# Substitutions in an antibody Fv against UPF0223 protein BN424_1372

The target is UPF0223 protein BN424_1372, from Lactobacillales: MEKSYSYPIDLDWTQDEMIQVIDLWRMVELAYEKGVSREDFLKKYQAFKKVVPAIGEEKKWGREFEHISGYSLYKVVKEAKESNRKSIKL

The starting Fv, numbered sequentially along each chain: VH: EVQLVQSGAEVKKPGESLKISCKGSGYDFTRGPIGWVRQMPGKGLEWMGDISPKLGTTYYSEKFKVQVTISADKSISTAYLQWSSLKASDTAMYYCARLRPLFLSKTIYWGQGTLVTVSS VL: DIVMTQTPLSLSVTPGQPASISCRSSQSVTIVGFLKNLHWYLQKPGQSPQLLIYEASNRAEGVPDRFSGSGSGTDFTLKISRVEAEDVGVYYCMQYFQLPFTFGQGTKVEIK

Backbone model:
Amino acid sequence: MEKSYSYPIDLDWTQDEMIQVIDLWRMVELAYEKGVSREDFLKKYQAFKKVVPAIGEEKKWGREFEHISGYSLYKVVKEAKESNRKSIKL
Amino acid sequence: EVQLVQSGAEVKKPGESLKISCKGSGYDFTRGPIGWVRQMPGKGLEWMGDISPKLGTTYYSEKFKVQVTISADKSISTAYLQWSSLKASDTAMYYCARLRPLFLSKTIYWGQGTLVTVSS
Amino acid sequence: DIVMTQTPLSLSVTPGQPASISCRSSQSVTIVGFLKNLHWYLQKPGQSPQLLIYEASNRAEGVPDRFSGSGSGTDFTLKISRVEAEDVGVYYCMQYFQLPFTFGQGTKVEIK
Repeated sequence: MEKSYSYPIDLDWTQDEMIQVIDLWRMVELAYEKGVSREDFLKKYQAFKKVVPAIGEEKKWGREFEHISGYSLYKVVKEAKESNRKSIKL
Repeated sequence: EVQLVQSGAEVKKPGESLKISCKGSGYDFTRGPIGWVRQMPGKGLEWMGDISPKLGTTYYSEKFKVQVTISADKSISTAYLQWSSLKASDTAMYYCARLRPLFLSKTIYWGQGTLVTVSS
Repeated sequence: DIVMTQTPLSLSVTPGQPASISCRSSQSVTIVGFLKNLHWYLQKPGQSPQLLIYEASNRAEGVPDRFSGSGSGTDFTLKISRVEAEDVGVYYCMQYFQLPFTFGQGTKVEIK
């Protein structure tokens, strides 16, 4: 498998799958930098889960993104699931 | 305001060890990796590897994987490049740098460089 | 490793004239219609490299508008519309599509 390091993606994915995963990474950036709609984030996360359904793979990709960004997918997902607010900001 | 400040020039002999440093200031040092780039005299730029100060994870170019060790101490915002046994062919300028733009974090910074001279 | 090939390796330019530098990658560094994982740097004599163009076409802060970048896939171009004395140095392209990150050989730009 080939990997990209600009954003963590698997180059064996289809173009649409790569875009869905990149969209999630950008939503994680927004959550840390500016804030993001909880609903919008969860929609992108569900699209990501269709590409990366296994939790072990999700954790692996999340750590790769954290290497390049300092941002934790896990923490954003946890906040989005547990918050009652319309917007999340870490 | 953002700076990467490297340790001073080194003159060493073959077989000696060396650890050079790169200190970041003016930003959150744990935001993304610090990379190391070699420039041999009169030559181009070569990416050696990087480290996430937050996670401690490293990636190395295969060319440099067994030749150097990259490390960081996030408590003092410092990354390191280290040789256990220098060779004359290690004579070069070494830069630390932040080389990865993201969607919202497009900042790129280079240190001033550390000249390492290895001669008998 | 992705090989980045710059042409020309050396360029002598009359002041005020345009210059063009090509960078070709051994495989695509672009996610089609989305991400172009290519930067351009200038290393002036005696200095650290400095970012000129990020993501193939975006000028870095403080970079004059006479610099422009273009391209996609495997073929990228840096253009200087009117070369000035301060533009002397070595220009490098860099891909960050996959590890290891790799640079072109450099293009030395001089004033004739």

All structures and binding effects here are computed, and only experiments could confirm them.

## 1. What does light-chain I31Y do in CDR-L1?

The variant is predicted to bind about as well as the start, which remains the running best. Isoleucine rests against target I9, and the larger tyrosine also reaches I22. Losses elsewhere, including the hydrogen bond from light-chain N37 to target S6, may offset that gain.

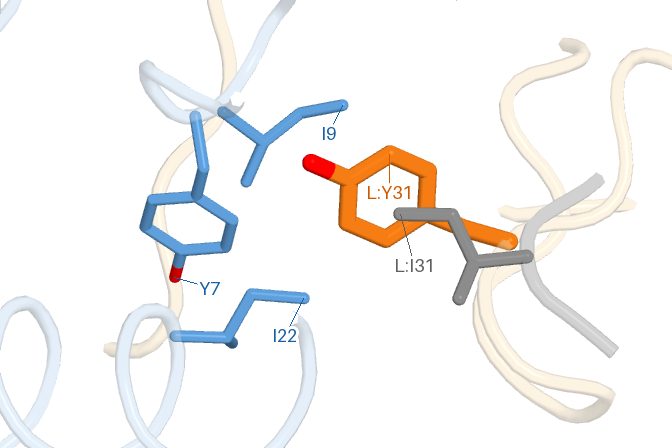
Light-chain I31Y, with the old side chain in gray, the new one in orange, and target Y7, I9 and I22 in blue. The close-ups each come from a single predicted structure, whose polar contacts are dashed; the description keeps to bonds found in a majority of the models.

## 2. How does light-chain I31P fare at the same position?

It is predicted to bind far worse. Isoleucine touches target I9, but the proline variant cannot be placed reliably on the target. Proline restricts the backbone and may distort the loop, a constraint that tyrosine does not impose.

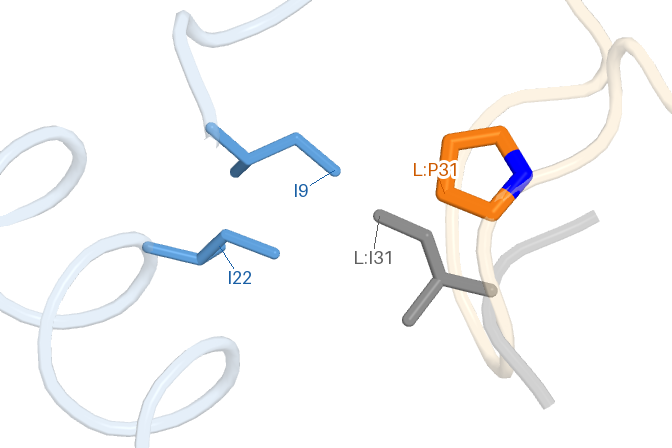
Light-chain I31P beside target I9 and I22.

## 3. What follows from heavy-chain F103E in CDR-H3?

Predicted binding is far worse. Phenylalanine lies against target R26 while its backbone hydrogen-bonds to Y7 and E29; glutamate yields no dependable complex. Although it could in principle pair with R26, losing the ring and bringing negative charge near E29 probably cost more.

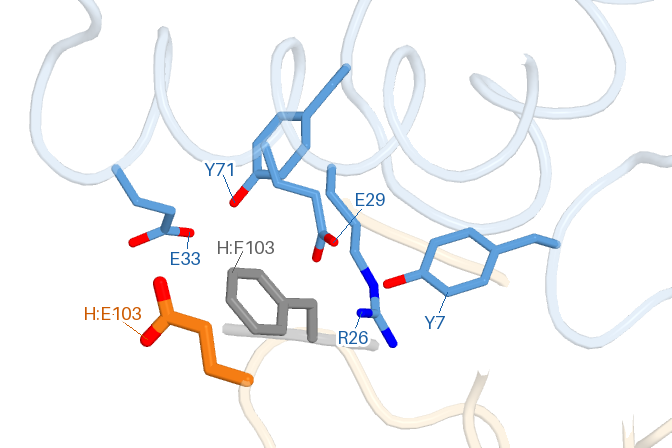
Heavy-chain F103E laid onto the earlier pose, with target Y7, R26 and E29.

## 4. What is the effect of heavy-chain T57Y in CDR-H2?

This variant is predicted to bind far worse. Threonine hydrogen-bonds to target H67, whereas tyrosine leaves the binding arrangement uncertain. Both carry a hydroxyl, but the ring may be too bulky here.

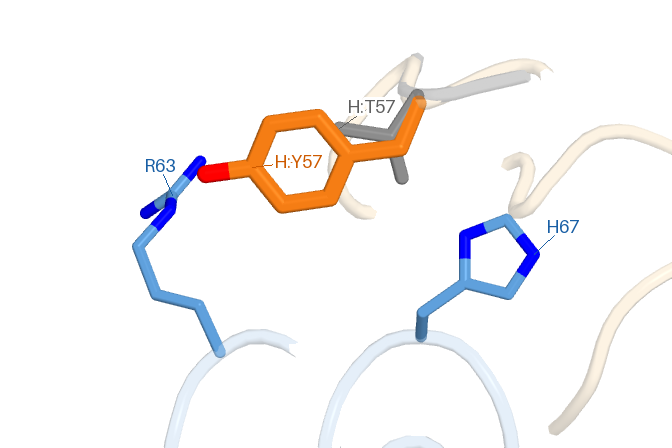
Heavy-chain T57Y laid onto the earlier pose, near target R63 and H67.

## 5. How does heavy-chain R31L in CDR-H1 compare?

It is predicted to bind far better and becomes the running best. Both side chains lie against target Y71, but leucine offers the ring a nonpolar surface with no charge to bury, which may explain the gain. CDR-H3 also adjusts, with heavy-chain R100 forming a salt bridge to target E29.

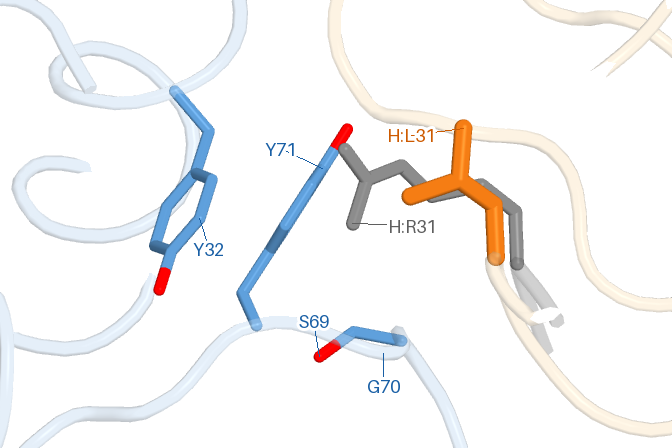
Heavy-chain R31L with target S69, G70 and Y71.

## 6. With R31L carried forward, what does light-chain Q98Y do?

The design is predicted to bind worse. In the running best, this CDR-L3 glutamine hydrogen-bonds to target E2 and the K3 backbone. Tyrosine instead leans on E2 and L11, and that packing seems a poor exchange for the polar bonds.

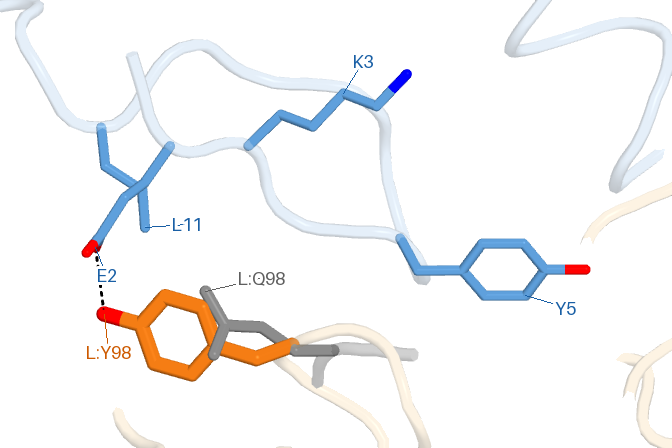
Light-chain Q98Y among target E2, K3, Y5 and L11.

## 7. What happens with heavy-chain G32R in CDR-H1?

Predicted binding is essentially unchanged, so glycine stays. Glycine only grazes target H67 through G70, and arginine just brushes I68 and S69. The long side chain apparently finds no firm partner.

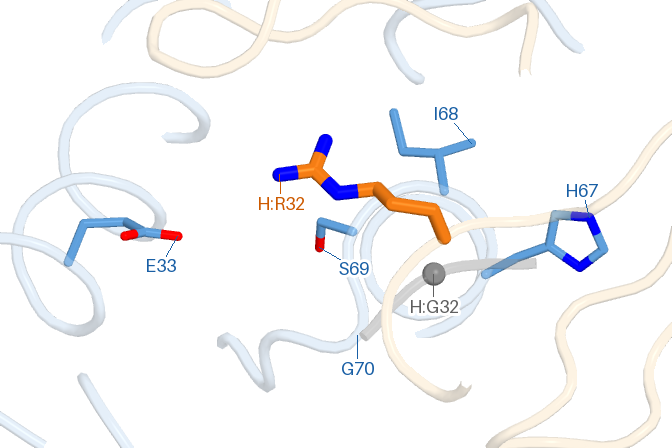
Heavy-chain G32R near target H67, I68, S69 and G70.

## 8. What comes of heavy-chain P101L in CDR-H3?

The variant is predicted to bind far better and becomes the running best. Neither residue touches the target consistently, so direct contacts do not explain this. Removing proline's constraint may let the loop settle more favorably. Neighboring heavy-chain R100 gives up target S6, E29 and I68 and engages S69, but a similar shift accompanies the weaker prediction for light-chain Q98Y.

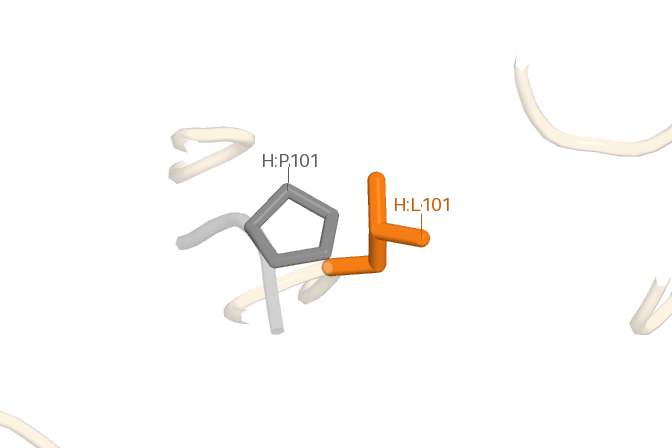
Heavy-chain P101L, with no target residue close enough to draw.

## 9. With R31L and P101L in place, how does heavy-chain T57N fare?

It is predicted to bind worse. Asparagine keeps the hydrogen bond to target H67 and adds packing against it, so the contacts leave the decline unexplained. Together with T57Y, it suggests that threonine's compact, branched shape suits this position.

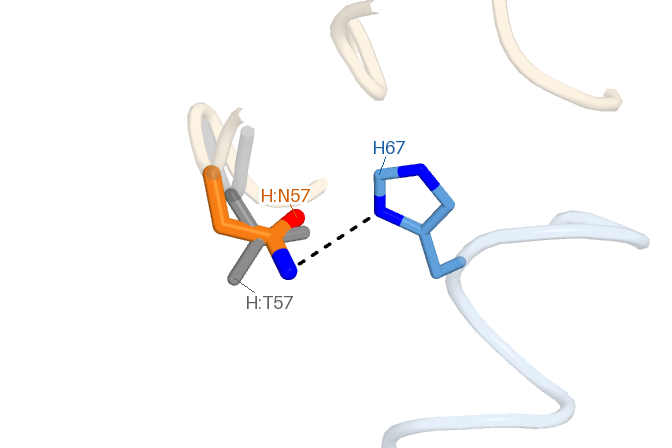
Heavy-chain T57N beside target H67.

## 10. What does the reversal, heavy-chain L31R, do?

With arginine restored, the design is predicted to bind worse. Leucine lies against target G70 and Y71; arginine keeps Y71 and hydrogen-bonds to it, but loses G70. Nonpolar packing seems more valuable here than the added bond, consistent with variant 5.

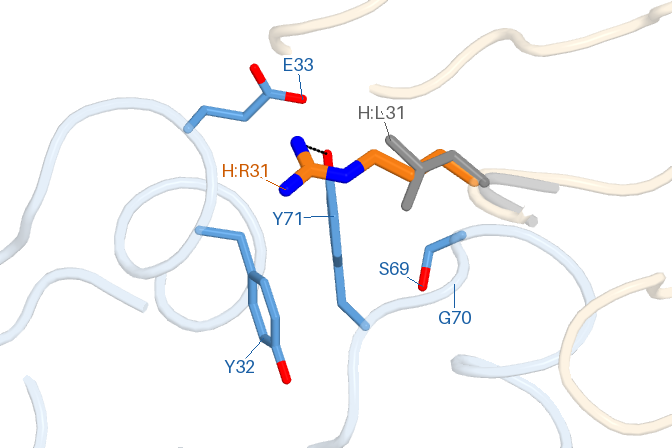
Heavy-chain L31R with target S69, G70 and Y71.

## 11. How does heavy-chain S105G in CDR-H3 compare?

Predicted binding is worse. Serine skims target E29 and E33, and glycine skims only E29. With so little direct contact at stake, extra loop flexibility is a plausible cause, and heavy-chain R100 does trade target S69 for a salt bridge with E33.

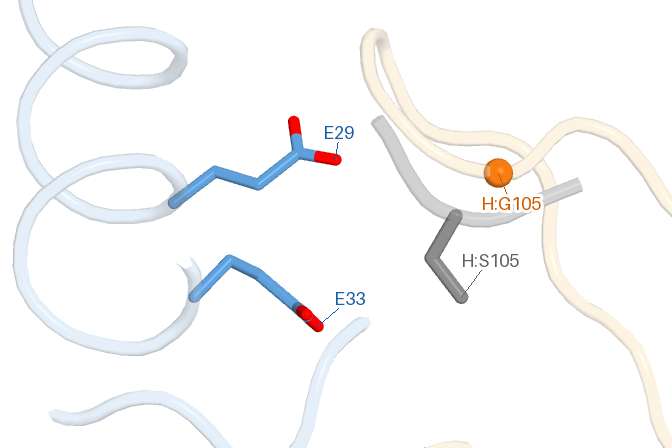
Heavy-chain S105G near target E29 and E33.

## 12. What follows from heavy-chain D50M in CDR-H2?

This substitution is predicted to make binding far worse. Aspartate hydrogen-bonds to target Y5 and H67, while methionine merely brushes I68. The Fv shifts, and heavy-chain P33 loses target H67 and I68, suggesting that the carboxylate helps fix its orientation.

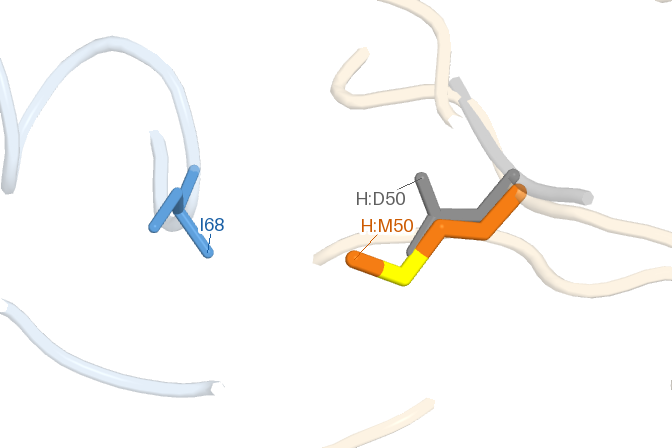
Heavy-chain D50M near target I68, with the old binder laid onto the new pose.

## 13. What is the effect of heavy-chain Y59L in CDR-H2?

The variant is predicted to bind worse. Tyrosine spans target Y5 and H67, but leucine reaches only H67, and heavy-chain D50 loses its hydrogen bond to target Y5. The broader ring may help hold Y5 in place for that bond.

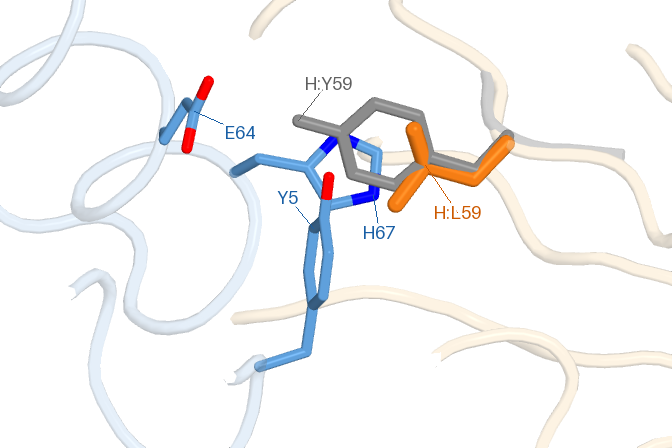
Heavy-chain Y59L with target Y5, E64 and H67.

## 14. What happens with light-chain F101W in CDR-L3?

It is predicted to bind about equally well, and the running best keeps phenylalanine. Either ring rests on target Y5, so there seems to be room for tryptophan but no reward for its size.

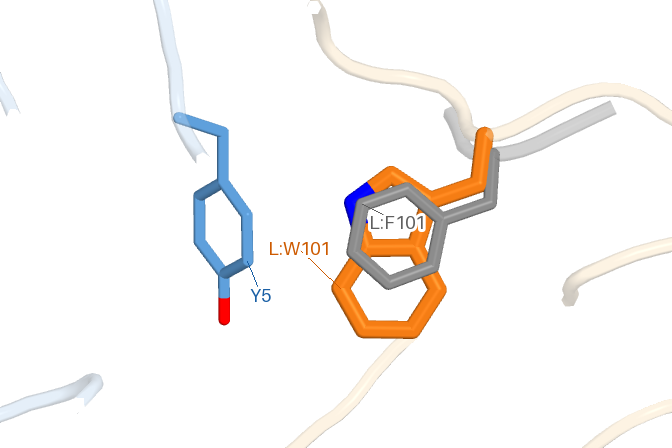
Light-chain F101W beside target Y5.

## 15. How does heavy-chain D50Q fare?

The glutamine variant is predicted to bind far worse. Aspartate's bonds to target Y5 and H67 disappear, no lasting contact replaces them, and the Fv moves. Polarity alone appears insufficient, since glutamine can hydrogen-bond but is longer and uncharged.

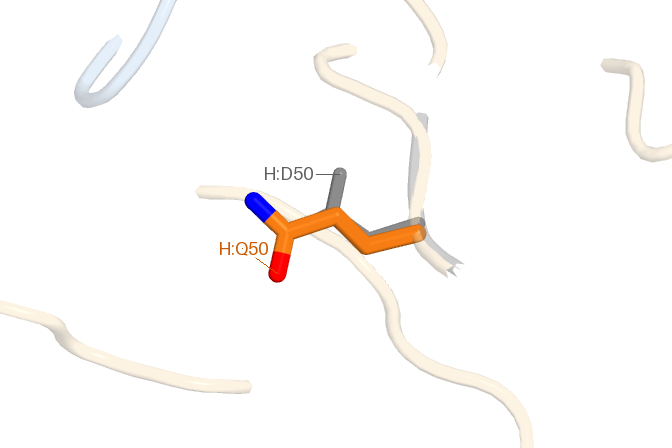
Heavy-chain D50Q, with the old binder laid onto the new pose and no target residue close enough to draw.

## 16. What does heavy-chain L102D do in CDR-H3?

It is predicted to bind far worse. Leucine nestles against target E29, I68 and S69, whereas aspartate gives no trustworthy bound structure. A carboxylate probably sacrifices nonpolar packing and repels E29, echoing heavy-chain F103E.

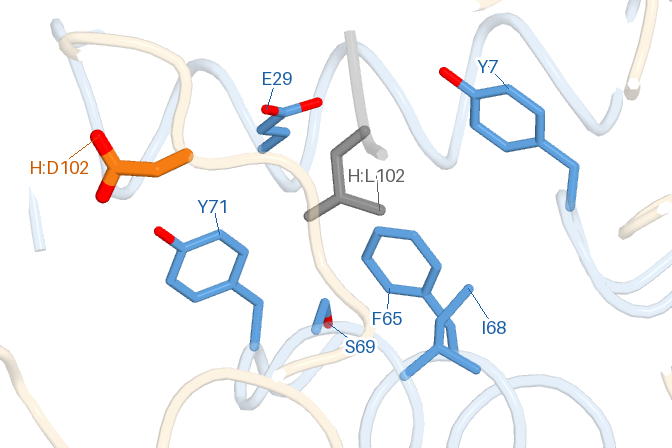
Heavy-chain L102D laid onto the earlier pose, with target E29, I68 and S69.

## 17. What comes of heavy-chain D50S?

Predicted binding is far worse. Serine makes no stable contact in place of aspartate's bonds to target Y5 and H67, and the Fv shifts again. Since small, polar and nonpolar replacements all lose these bonds, the site likely depends on aspartate's charge, its reach or both.

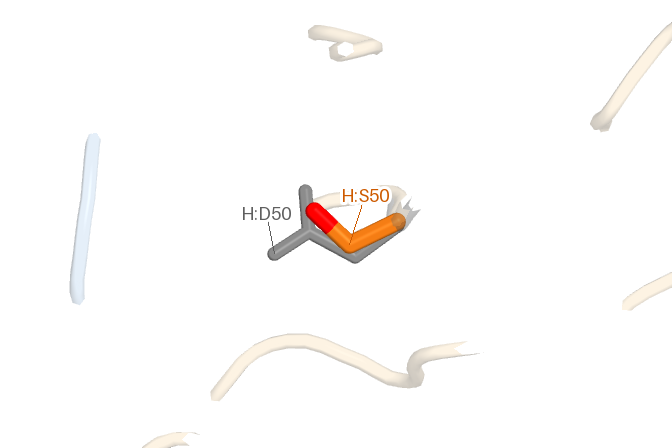
Heavy-chain D50S, with the old binder laid onto the new pose and no target residue near enough to show.

## What this target wants from a binder

The best design overall is variant 8, which carries heavy-chain R31L and P101L and is predicted to bind far better than the start: VH: EVQLVQSGAEVKKPGESLKISCKGSGYDFTLGPIGWVRQMPGKGLEWMGDISPKLGTTYYSEKFKVQVTISADKSISTAYLQWSSLKASDTAMYYCARLRLLFLSKTIYWGQGTLVTVSS VL: DIVMTQTPLSLSVTPGQPASISCRSSQSVTIVGFLKNLHWYLQKPGQSPQLLIYEASNRAEGVPDRFSGSGSGTDFTLKISRVEAEDVGVYYCMQYFQLPFTFGQGTKVEIK

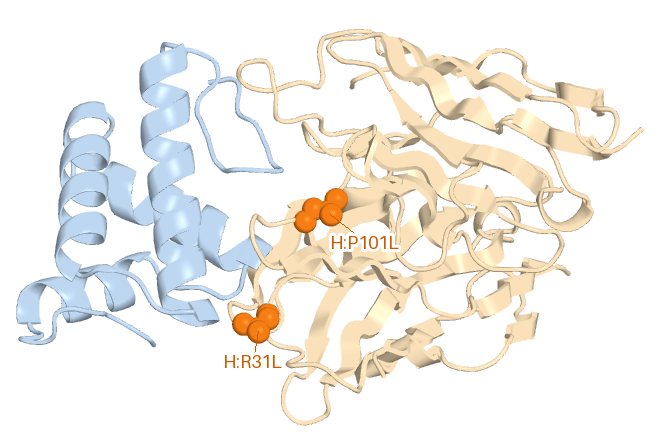
The whole final complex, with the target pale blue, the binder pale orange, and the side chains from heavy-chain R31L and P101L as orange spheres.

Around target Y5 and H67, the predictions favor aspartate at heavy-chain 50 and tyrosine at 59, with compact threonine at 57 bonding to H67. Against target G70 and Y71, they prefer leucine to arginine at heavy-chain 31. In CDR-H3 they favor leucine over proline at 101 and serine over glycine at 105, probably through loop shape, and nonpolar side chains at 102 and 103 near target R26, E29 and I68.

In the model, heavy-chain K54 also forms a salt bridge with target E66, heavy-chain L104 covers target E29, L30 and E33, and light-chain F97 bonds through its backbone to target S4 and Y5, though no substitution tests these positions. Light-chain 31 and 101 accept larger aromatic side chains without predicted gain, while light-chain 98 favors glutamine over tyrosine.

The predictions weigh most heavily against replacing heavy-chain D50, placing acids at heavy-chain 102 or 103, putting a bulky ring at heavy-chain 57, and introducing proline at light-chain 31.